Designing a minibinder for small ribosomal subunit protein eS24 from Hadesarchaea archaeon

Target sequence: MALELEIVENVENKLLQRREIKFRLRHEGMSTPSRRETKAKLAEILNVNQDLIIIQKITSLHGKAESLGIARVYESREQLESLEPKYLLNRDKPTEKAAEEAKT

Starting binder sequence: QNHPPLSEKGLRSLRRDIRRLARLLKEQYGADDPIVQRIAALLRRLADRVTAENYYRIYREFARKLRKYSKFEGVDDLKAAVRFAFRKAARQ

The two are predicted to dock like this:
């Protein structure tokens, strides 16, 4: 797998019991990685449960196989579901699309 | 007014969580900042005043009072944290 992820910034937010993560992706030889792939890589690097991560935004850098991203890592799933907007929660739910990707 | 009252467990949890937020606010933004001190005092008064029956009104009153502090760096995060504490308490 050619996907590389580097943590650029990792800041604690005590009031919200979460960490604010800025990261960089390098994805030479592949299309822009999915949010699921990115979340899995973040979980691996940060050594946290994937269910505690929400990807807020990934922006591709024009002319390069690089992207910049923003994520949040929570202390509990309850906290995450209470604080994140519904459209982000719905975006991460398993779908036929996600199930199809998992089978390949 | 048709909001079911908080359980005893929910009320204890809410008071504890709100007082914890006052402490965390000082830790995150500086205990010596006069604005932080004023908001922490509002949180402590909220915890002292809330009951199983009045929590919906107290939440709205607190949210209204926070409008005076719209320029405070942490105001949106604080609103979210307080809202979460109230919703959690209501589920217990």
């Amino acid at each position: 797998m050619a996907l590389e992820l580097e943590i650029v910034e990792n800041v604690e937010n005590k009031l919200l019991q979460r960490r604010e993560i800025k990261f960089r992706l390098r994805h030479e030889g592949m299309s822009t990685p999915s949010r699921r792939e990115t979340k899995a890589k973040l979980a691996e690097i940060l050594n946290v449960n994937q269910d505690l991560i929400i990807i807020q935004k990934i922006t591709s850098l024009h002319g390069k196989a690089e992207s910049l991203g923003i994520a949040r890592v929570y202390e509990s799933r309850e906290q995450l579901e209470s604080l994140e907007p519904k459209y982000l929660l719905n975006r991460d739910k398993p779908t036929e699309k996600a199930a199809e990707e998992a089978k390949t | 007014q048709n909001h079911p009252p908080l359980s005893e467990k929910g009320l204890r949890s809410l008071r504890r969580d709100i007082r914890r937020l006052a402490r965390l606010l000082k830790e995150q933004y500086g205990a010596d900042d006069p604005i932080v001190q004023r908001i922490a005092a509002l949180l402590r008064r909220l915890a002292d005043r809330v009951t199983a029956e009045n929590y919906y009104r107290i939440y709205r009153e607190f949210a209204r009072k926070l409008r005076k502090y719209s320029k405070f760096e942490g105001v949106d995060d604080l609103k979210a944290a307080v809202r979460f504490a109230f919703r959690k308490a209501a589920r217990q």

All structures and binding outcomes here are computed predictions, with no experimental measurement behind them.

1. Problem: What do p.Phe84Trp and p.Arg91Ala do in the binder's helix 4? Solution: The variant scores about level with the starting design, which remains the running best. Phe84 rests against target Glu78, Gln79 and Ser82, whereas Trp84 keeps only Ser82. Ala91 gives up the salt bridge to target Glu78, so these lost contacts appear dispensable.

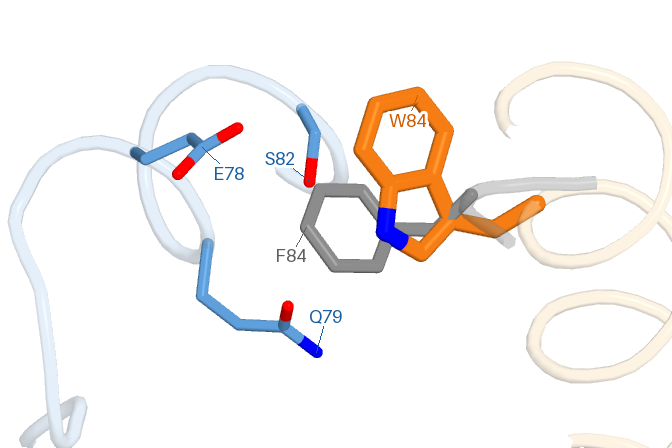
Mutation p.Phe84Trp beside target Glu78, Gln79 and Ser82, with the old side chain gray, the new one orange and target residues blue. The close-ups each come from a single predicted structure, whose polar contacts are dashed; the text goes by what most predictions agree on, which may be fewer bonds.

2. Problem: How does p.Asp77Gln, also in helix 4, fare? Solution: The predicted effect is strongly negative. Asp77 hydrogen-bonds to target Asn13 and lies against target Leu16; with glutamine, the binder cannot be placed reliably. Either the added length or the lost charge could be responsible.

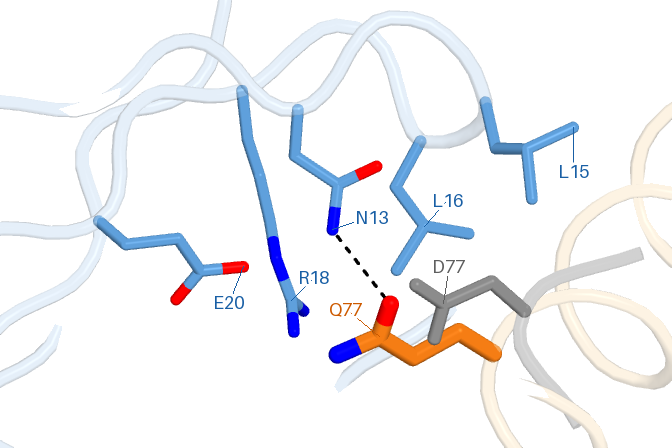
Mutation p.Asp77Gln with target Asn13, Leu15, Leu16, Arg18 and Glu20.

3. Problem: What follows from p.Gln28Glu in helix 1? Solution: This variant is less likely to bind, by the model. Gln28 nestles against target Asn13 and Lys14 and hydrogen-bonds to the backbone of Lys14 and Leu15. Glutamate, similar in shape but charged and unable to donate hydrogen bonds, leaves the binding position uncertain. The site probably prefers a neutral amide.

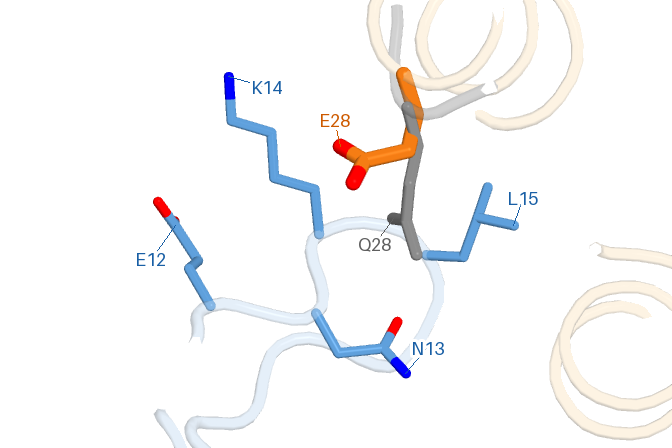
Mutation p.Gln28Glu with target Glu12, Asn13, Lys14 and Leu15.

4. Problem: How do p.Arg20Tyr and p.Leu24Glu affect helix 1? Solution: The pair scores below the running best. Before and after, binder position 20 only grazes target Gln17, and position 24 grazes target Lys14 and Leu15. Elsewhere, binder Gln28 loses its packing against Lys14, and binder Asp77 comes near the like-charged target Glu20. These indirect shifts may contribute.

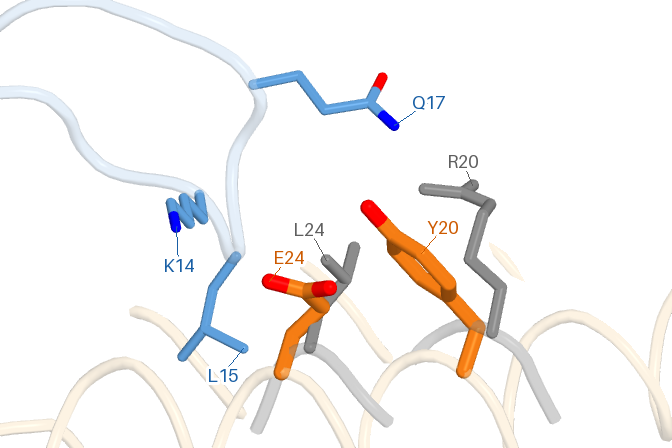
Mutations p.Leu24Glu and p.Arg20Tyr near target Lys14, Leu15 and Gln17.

5. Problem: What happens with p.Asp77Glu and p.Arg91Gln in helix 4? Solution: The predicted effect is large and negative. No dependable arrangement replaces the one in which Asp77 meets target Asn13 and Leu16 and Arg91 pairs with target Glu78. Since variant 1 tolerates losing Arg91, the longer side chain at 77 is the likelier cause.

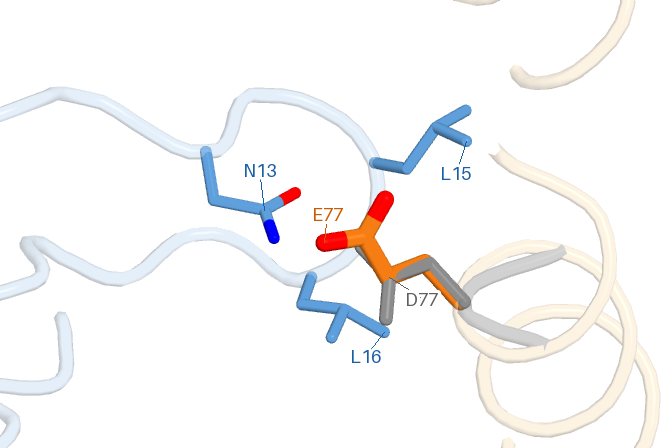
Mutation p.Asp77Glu, laid onto the earlier design's pose, with target Asn13, Leu15 and Leu16.

6. Problem: What about p.Arg20Leu in helix 1 with p.Ala81Leu in helix 4? Solution: This variant scores far below the running best. Originally Arg20 skims target Gln17, and Ala81 skims target Leu15 and Leu16; now the model cannot settle on a complex. Leucine may crowd position 81, though neither mutation is tested alone.

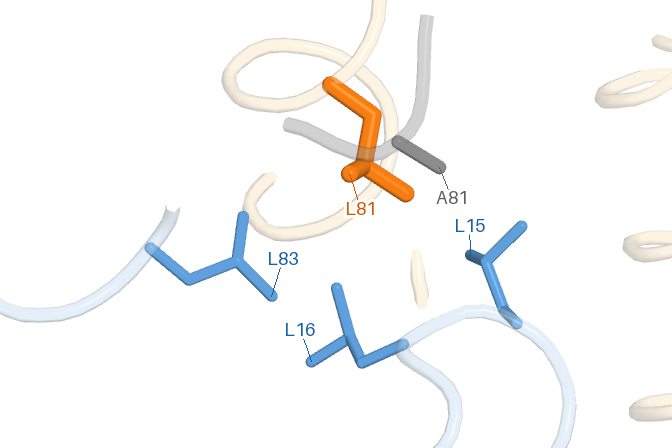
Mutation p.Ala81Leu with target Leu15, Leu16 and Leu83.

7. Problem: How does p.Ala63Leu in helix 3 combine with p.Phe84Ser in helix 4? Solution: The predicted effect is positive, and both mutations enter the running best. Serine trades the ring's packing against target Glu78, Gln79 and Ser82 for a hydrogen bond to Ser82. A small hydroxyl plausibly suits this polar surface. Position 63 has no lasting target contact with either residue, but Leu63 could help through the binder's fold, so the credit cannot be assigned.

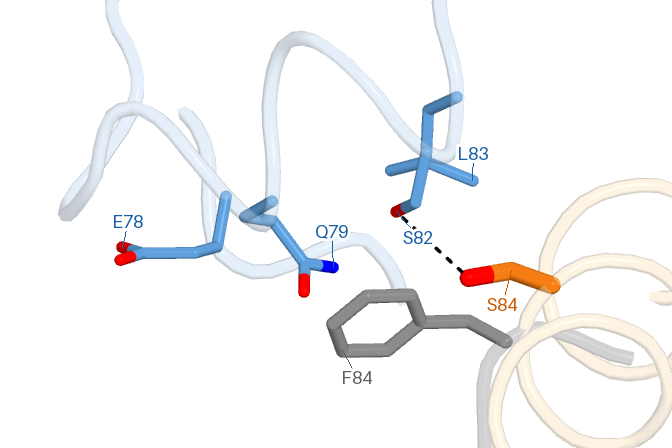
Mutation p.Phe84Ser with target Glu78, Gln79, Ser82 and Leu83.

8. Problem: What do p.Ala81Leu and p.Ser84Tyr do together in helix 4? Solution: By the model, binding becomes less likely. Leu81 presses against target Leu15, Leu16 and Leu83, which alanine only brushes, while Tyr84 leans on target Ser82 without serine's hydrogen bond. Helix 1 gains some packing, but binder Glu27 loses its salt bridge to target Lys14, and binder Gln28 its hydrogen bonds to target Asn13 and the Leu15 backbone. The added bulk may displace these polar contacts.

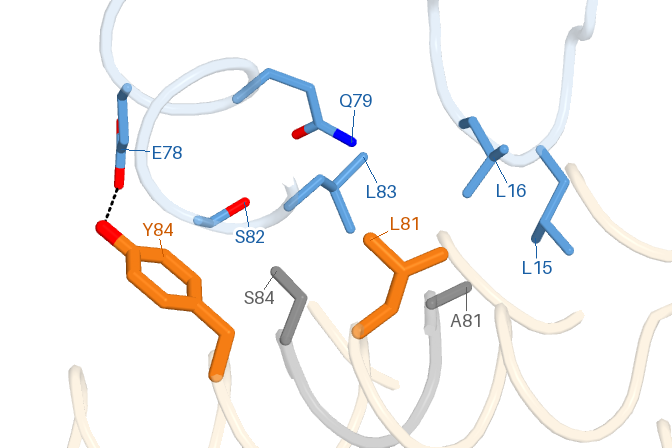
Mutations p.Ala81Leu and p.Ser84Tyr with target Leu15, Leu16, Ser82 and Leu83.

9. Problem: What is the effect of p.Ala80Arg in helix 4? Solution: The prediction is essentially unchanged, and Ala80 stays. Alanine lightly contacts target Leu16 and Leu83. Arginine hydrogen-bonds to the Leu83 backbone but approaches the positive target Arg18. Meanwhile binder Tyr29 gains packing against target Leu15, and binder Gln28 loses its bond to target Asn13. Gains and costs may cancel.

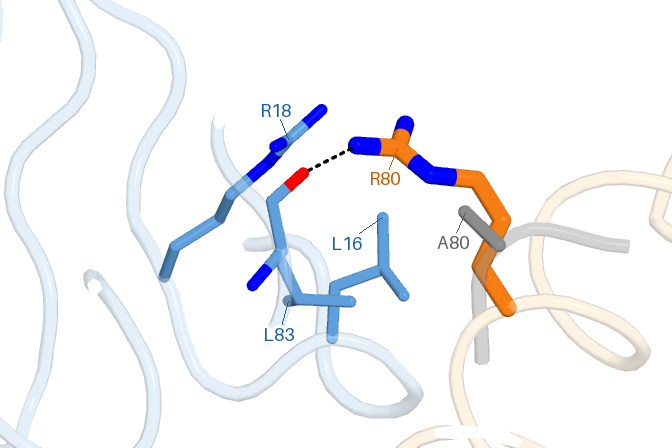
Mutation p.Ala80Arg with target Leu16, Arg18 and Leu83.

10. Problem: How does the loop mutation p.Phe72Tyr fare with p.Asp77Glu? Solution: The variant is much less likely to bind, by the model, and its placement is unreliable. Phe72 has no persistent target contact, whereas Asp77 engages target Asn13 and Leu16, close to the like-charged Glu20. Suspicion again falls on the longer residue at 77.

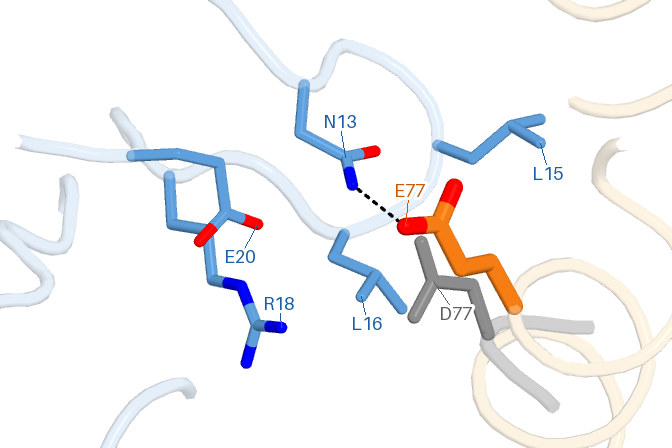
Mutation p.Asp77Glu with target Asn13, Leu16, Arg18 and Glu20.

11. Problem: And p.Leu25Phe in helix 1 with p.Asp77Glu? Solution: The predicted effect is sharply negative. Leu25 normally sits against target Leu15, and Asp77 against target Asn13 and Leu16, but no trustworthy complex emerges here. Every Glu77 variant behaves this way, so little can be learned about Phe25.

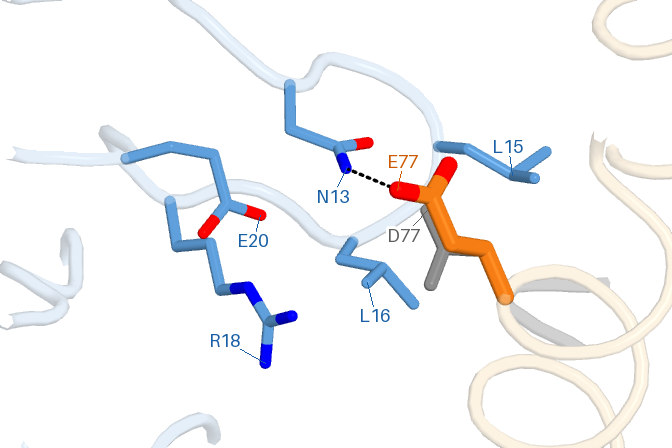
Mutation p.Asp77Glu with target Asn13, Leu15, Leu16 and Glu20.

12. Problem: What comes of p.Gln28Trp in helix 1 with p.Ser84Val in helix 4? Solution: The pair scores far below the running best, with no clear docking position. Gln28 hydrogen-bonds to target Asn13 and the Lys14 and Leu15 backbone, an arrangement that bulky tryptophan is unlikely to reproduce. Valine lacks the hydroxyl that Ser84 offers target Ser82. Either change could matter.

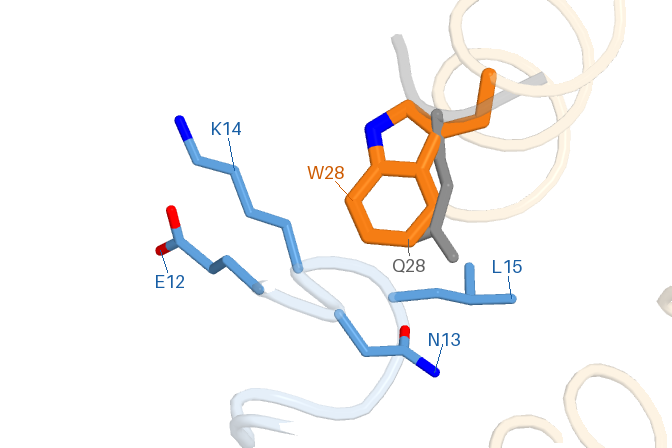
Mutation p.Gln28Trp with target Glu12, Asn13, Lys14 and Leu15.

13. Problem: How does helix 1 respond to p.Leu21Ala and p.Glu27Asp? Solution: The predicted effect is neutral, and neither mutation is kept. Position 21 still just brushes target Leu15, while the shorter Asp27 loses the salt bridge to target Lys14. Binder Gln28 also loses its bond to target Asn13. New packing by binder Leu24, Ala81 and Ser84 against target Gln17, Leu15 and Leu83, respectively, may compensate.

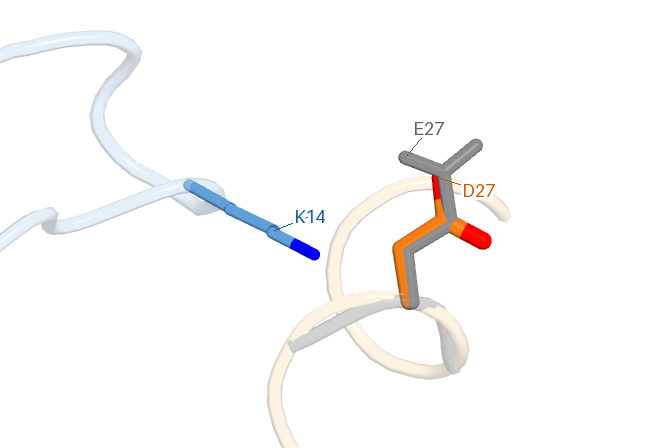
Mutation p.Glu27Asp beside target Lys14, with the old binder laid onto the new pose.

14. Problem: What results from p.Gln28Leu in helix 1 with p.Leu78Asn in helix 4? Solution: The variant scores below the running best. Leu28 lies against target Lys14 and Leu15 but cannot make glutamine's hydrogen bonds. Polar Asn78 largely gives up leucine's contact with target Leu15, and binder Glu27 loses its salt bridge. New hydrogen bonds from binder Arg87 to the target Ser82 backbone and from binder Lys88 to target Gln79 apparently do not offset these losses.

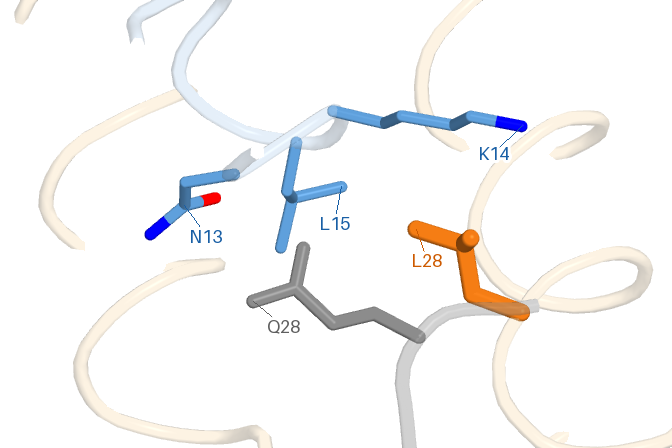
Mutation p.Gln28Leu with target Asn13, Lys14 and Leu15.

15. Problem: What does p.Ser13Arg do in helix 1? Solution: The model finds this variant more likely to bind, and it becomes the running best. Ser13 has no regular target partner, whereas the long, positive arginine forms a salt bridge with target Glu78. Binder Lys88 also gains a hydrogen bond to target Gln79. The mutation acts alone, and these added links probably explain the gain.

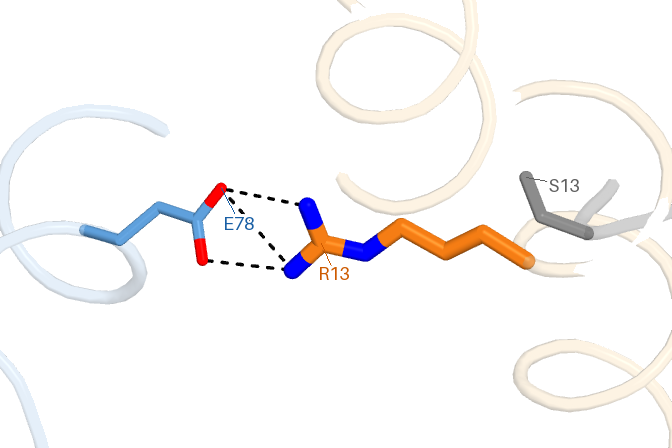
Mutation p.Ser13Arg with target Glu78.

16. Problem: What about p.Asn2His in a loop with p.Arg60Glu in helix 3? Solution: The variant scores on a par with the running best, which stays as it is. Neither position holds a target contact before or after, consistent with the lack of effect.

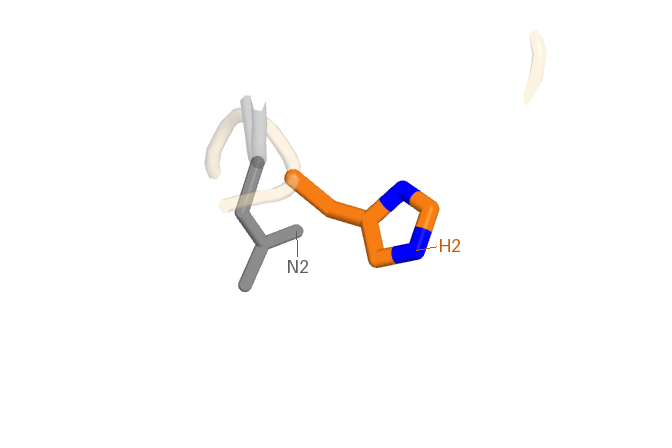
Mutation p.Asn2His, with no target residue near enough to draw.

17. Problem: How does p.Asp77Asn fare in helix 4? Solution: Predicted binding hardly changes, and Asp77 is retained. Asparagine still lies against target Leu16, although the hydrogen bond to target Asn13 disappears. Set beside the glutamine and glutamate variants, this suggests that shortness matters more here than charge or that bond.

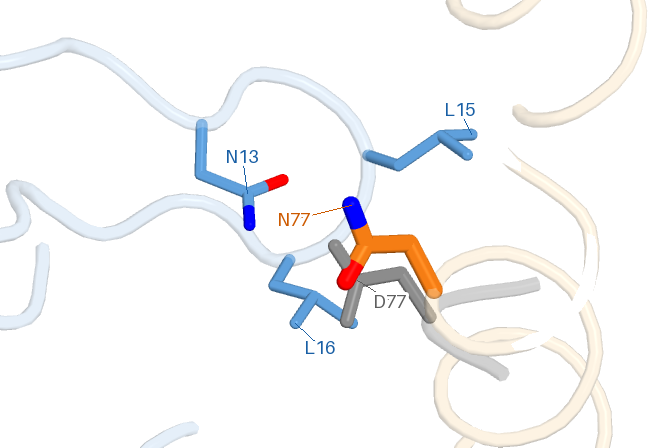
Mutation p.Asp77Asn with target Asn13, Leu15 and Leu16.

18. Problem: What follows from p.Leu14Ala in helix 1 with p.Val75Ile in helix 4? Solution: The pair scores above the running best, and both mutations are carried forward. Neither position engages the target consistently with its old or new residue, so contacts do not explain the gain.

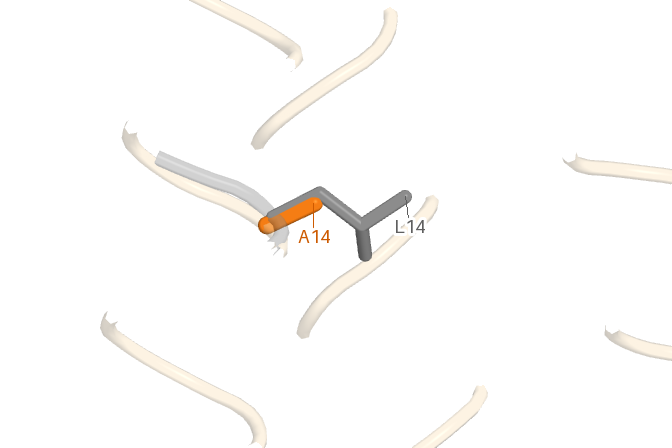
Mutation p.Leu14Ala, with no target residue close enough to show.

19. Problem: What do p.Ala80Tyr and p.Lys88Arg do in helix 4? Solution: The predicted effect is strongly negative. Tyr80 turns alanine's light contact with target Leu16 and Leu83 into firm packing and hydrogen-bonds to the Leu83 backbone. Arg88 keeps lysine's contacts with target Glu78, Gln79 and Ser82 and adds a hydrogen bond to Ser82. These richer contacts leave the drop unexplained.

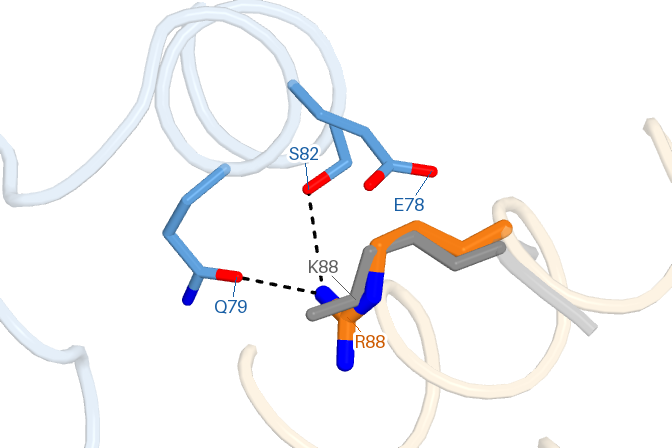
Mutation p.Lys88Arg with target Glu78, Gln79 and Ser82.

The best design overall is variant 18, carrying p.Ser13Arg, p.Leu14Ala, p.Ala63Leu, p.Val75Ile and p.Phe84Ser. It scores far above the start, and its interface is predicted with confidence.

Final binder sequence: QNHPPLSEKGLRRARRDIRRLARLLKEQYGADDPIVQRIAALLRRLADRVTAENYYRIYREFLRKLRKYSKFEGIDDLKAAVRSAFRKAARQ

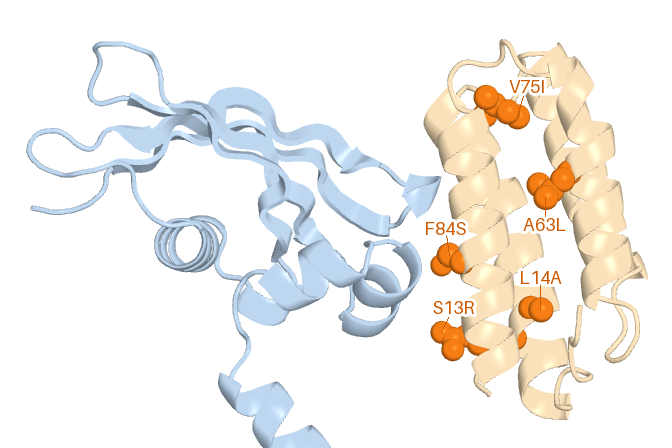
The whole final complex, with the target pale blue, the binder pale orange and side chains that differ from the start as orange spheres.

The predictions favor a binder whose helices 1 and 4 engage two patches of this target. At target Asn13 to Leu16, they favor glutamine at binder position 28 to hydrogen-bond with the backbone, and a short aspartate or asparagine at 77 against Leu16. Binder Leu25 and Leu78 provide hydrophobic cover for target Leu15. Binder Leu24 and Glu27 meet target Lys14, although the salt bridge appears expendable.

At the target helix bearing Glu78, Gln79, Ser82 and Leu83, the predictions favor arginine at binder position 13 to pair with Glu78. Small, polar Ser84 and basic Arg87 and Lys88 supply the binder's hydrogen bonds there, though their individual worth is untested.

The predictions argue most clearly against lengthening binder residue 77 or replacing Gln28. Leucine at 81, and Tyr80 together with Arg88, also look best avoided, on evidence from paired mutations only. Extra contacts alone do not ensure better predicted binding.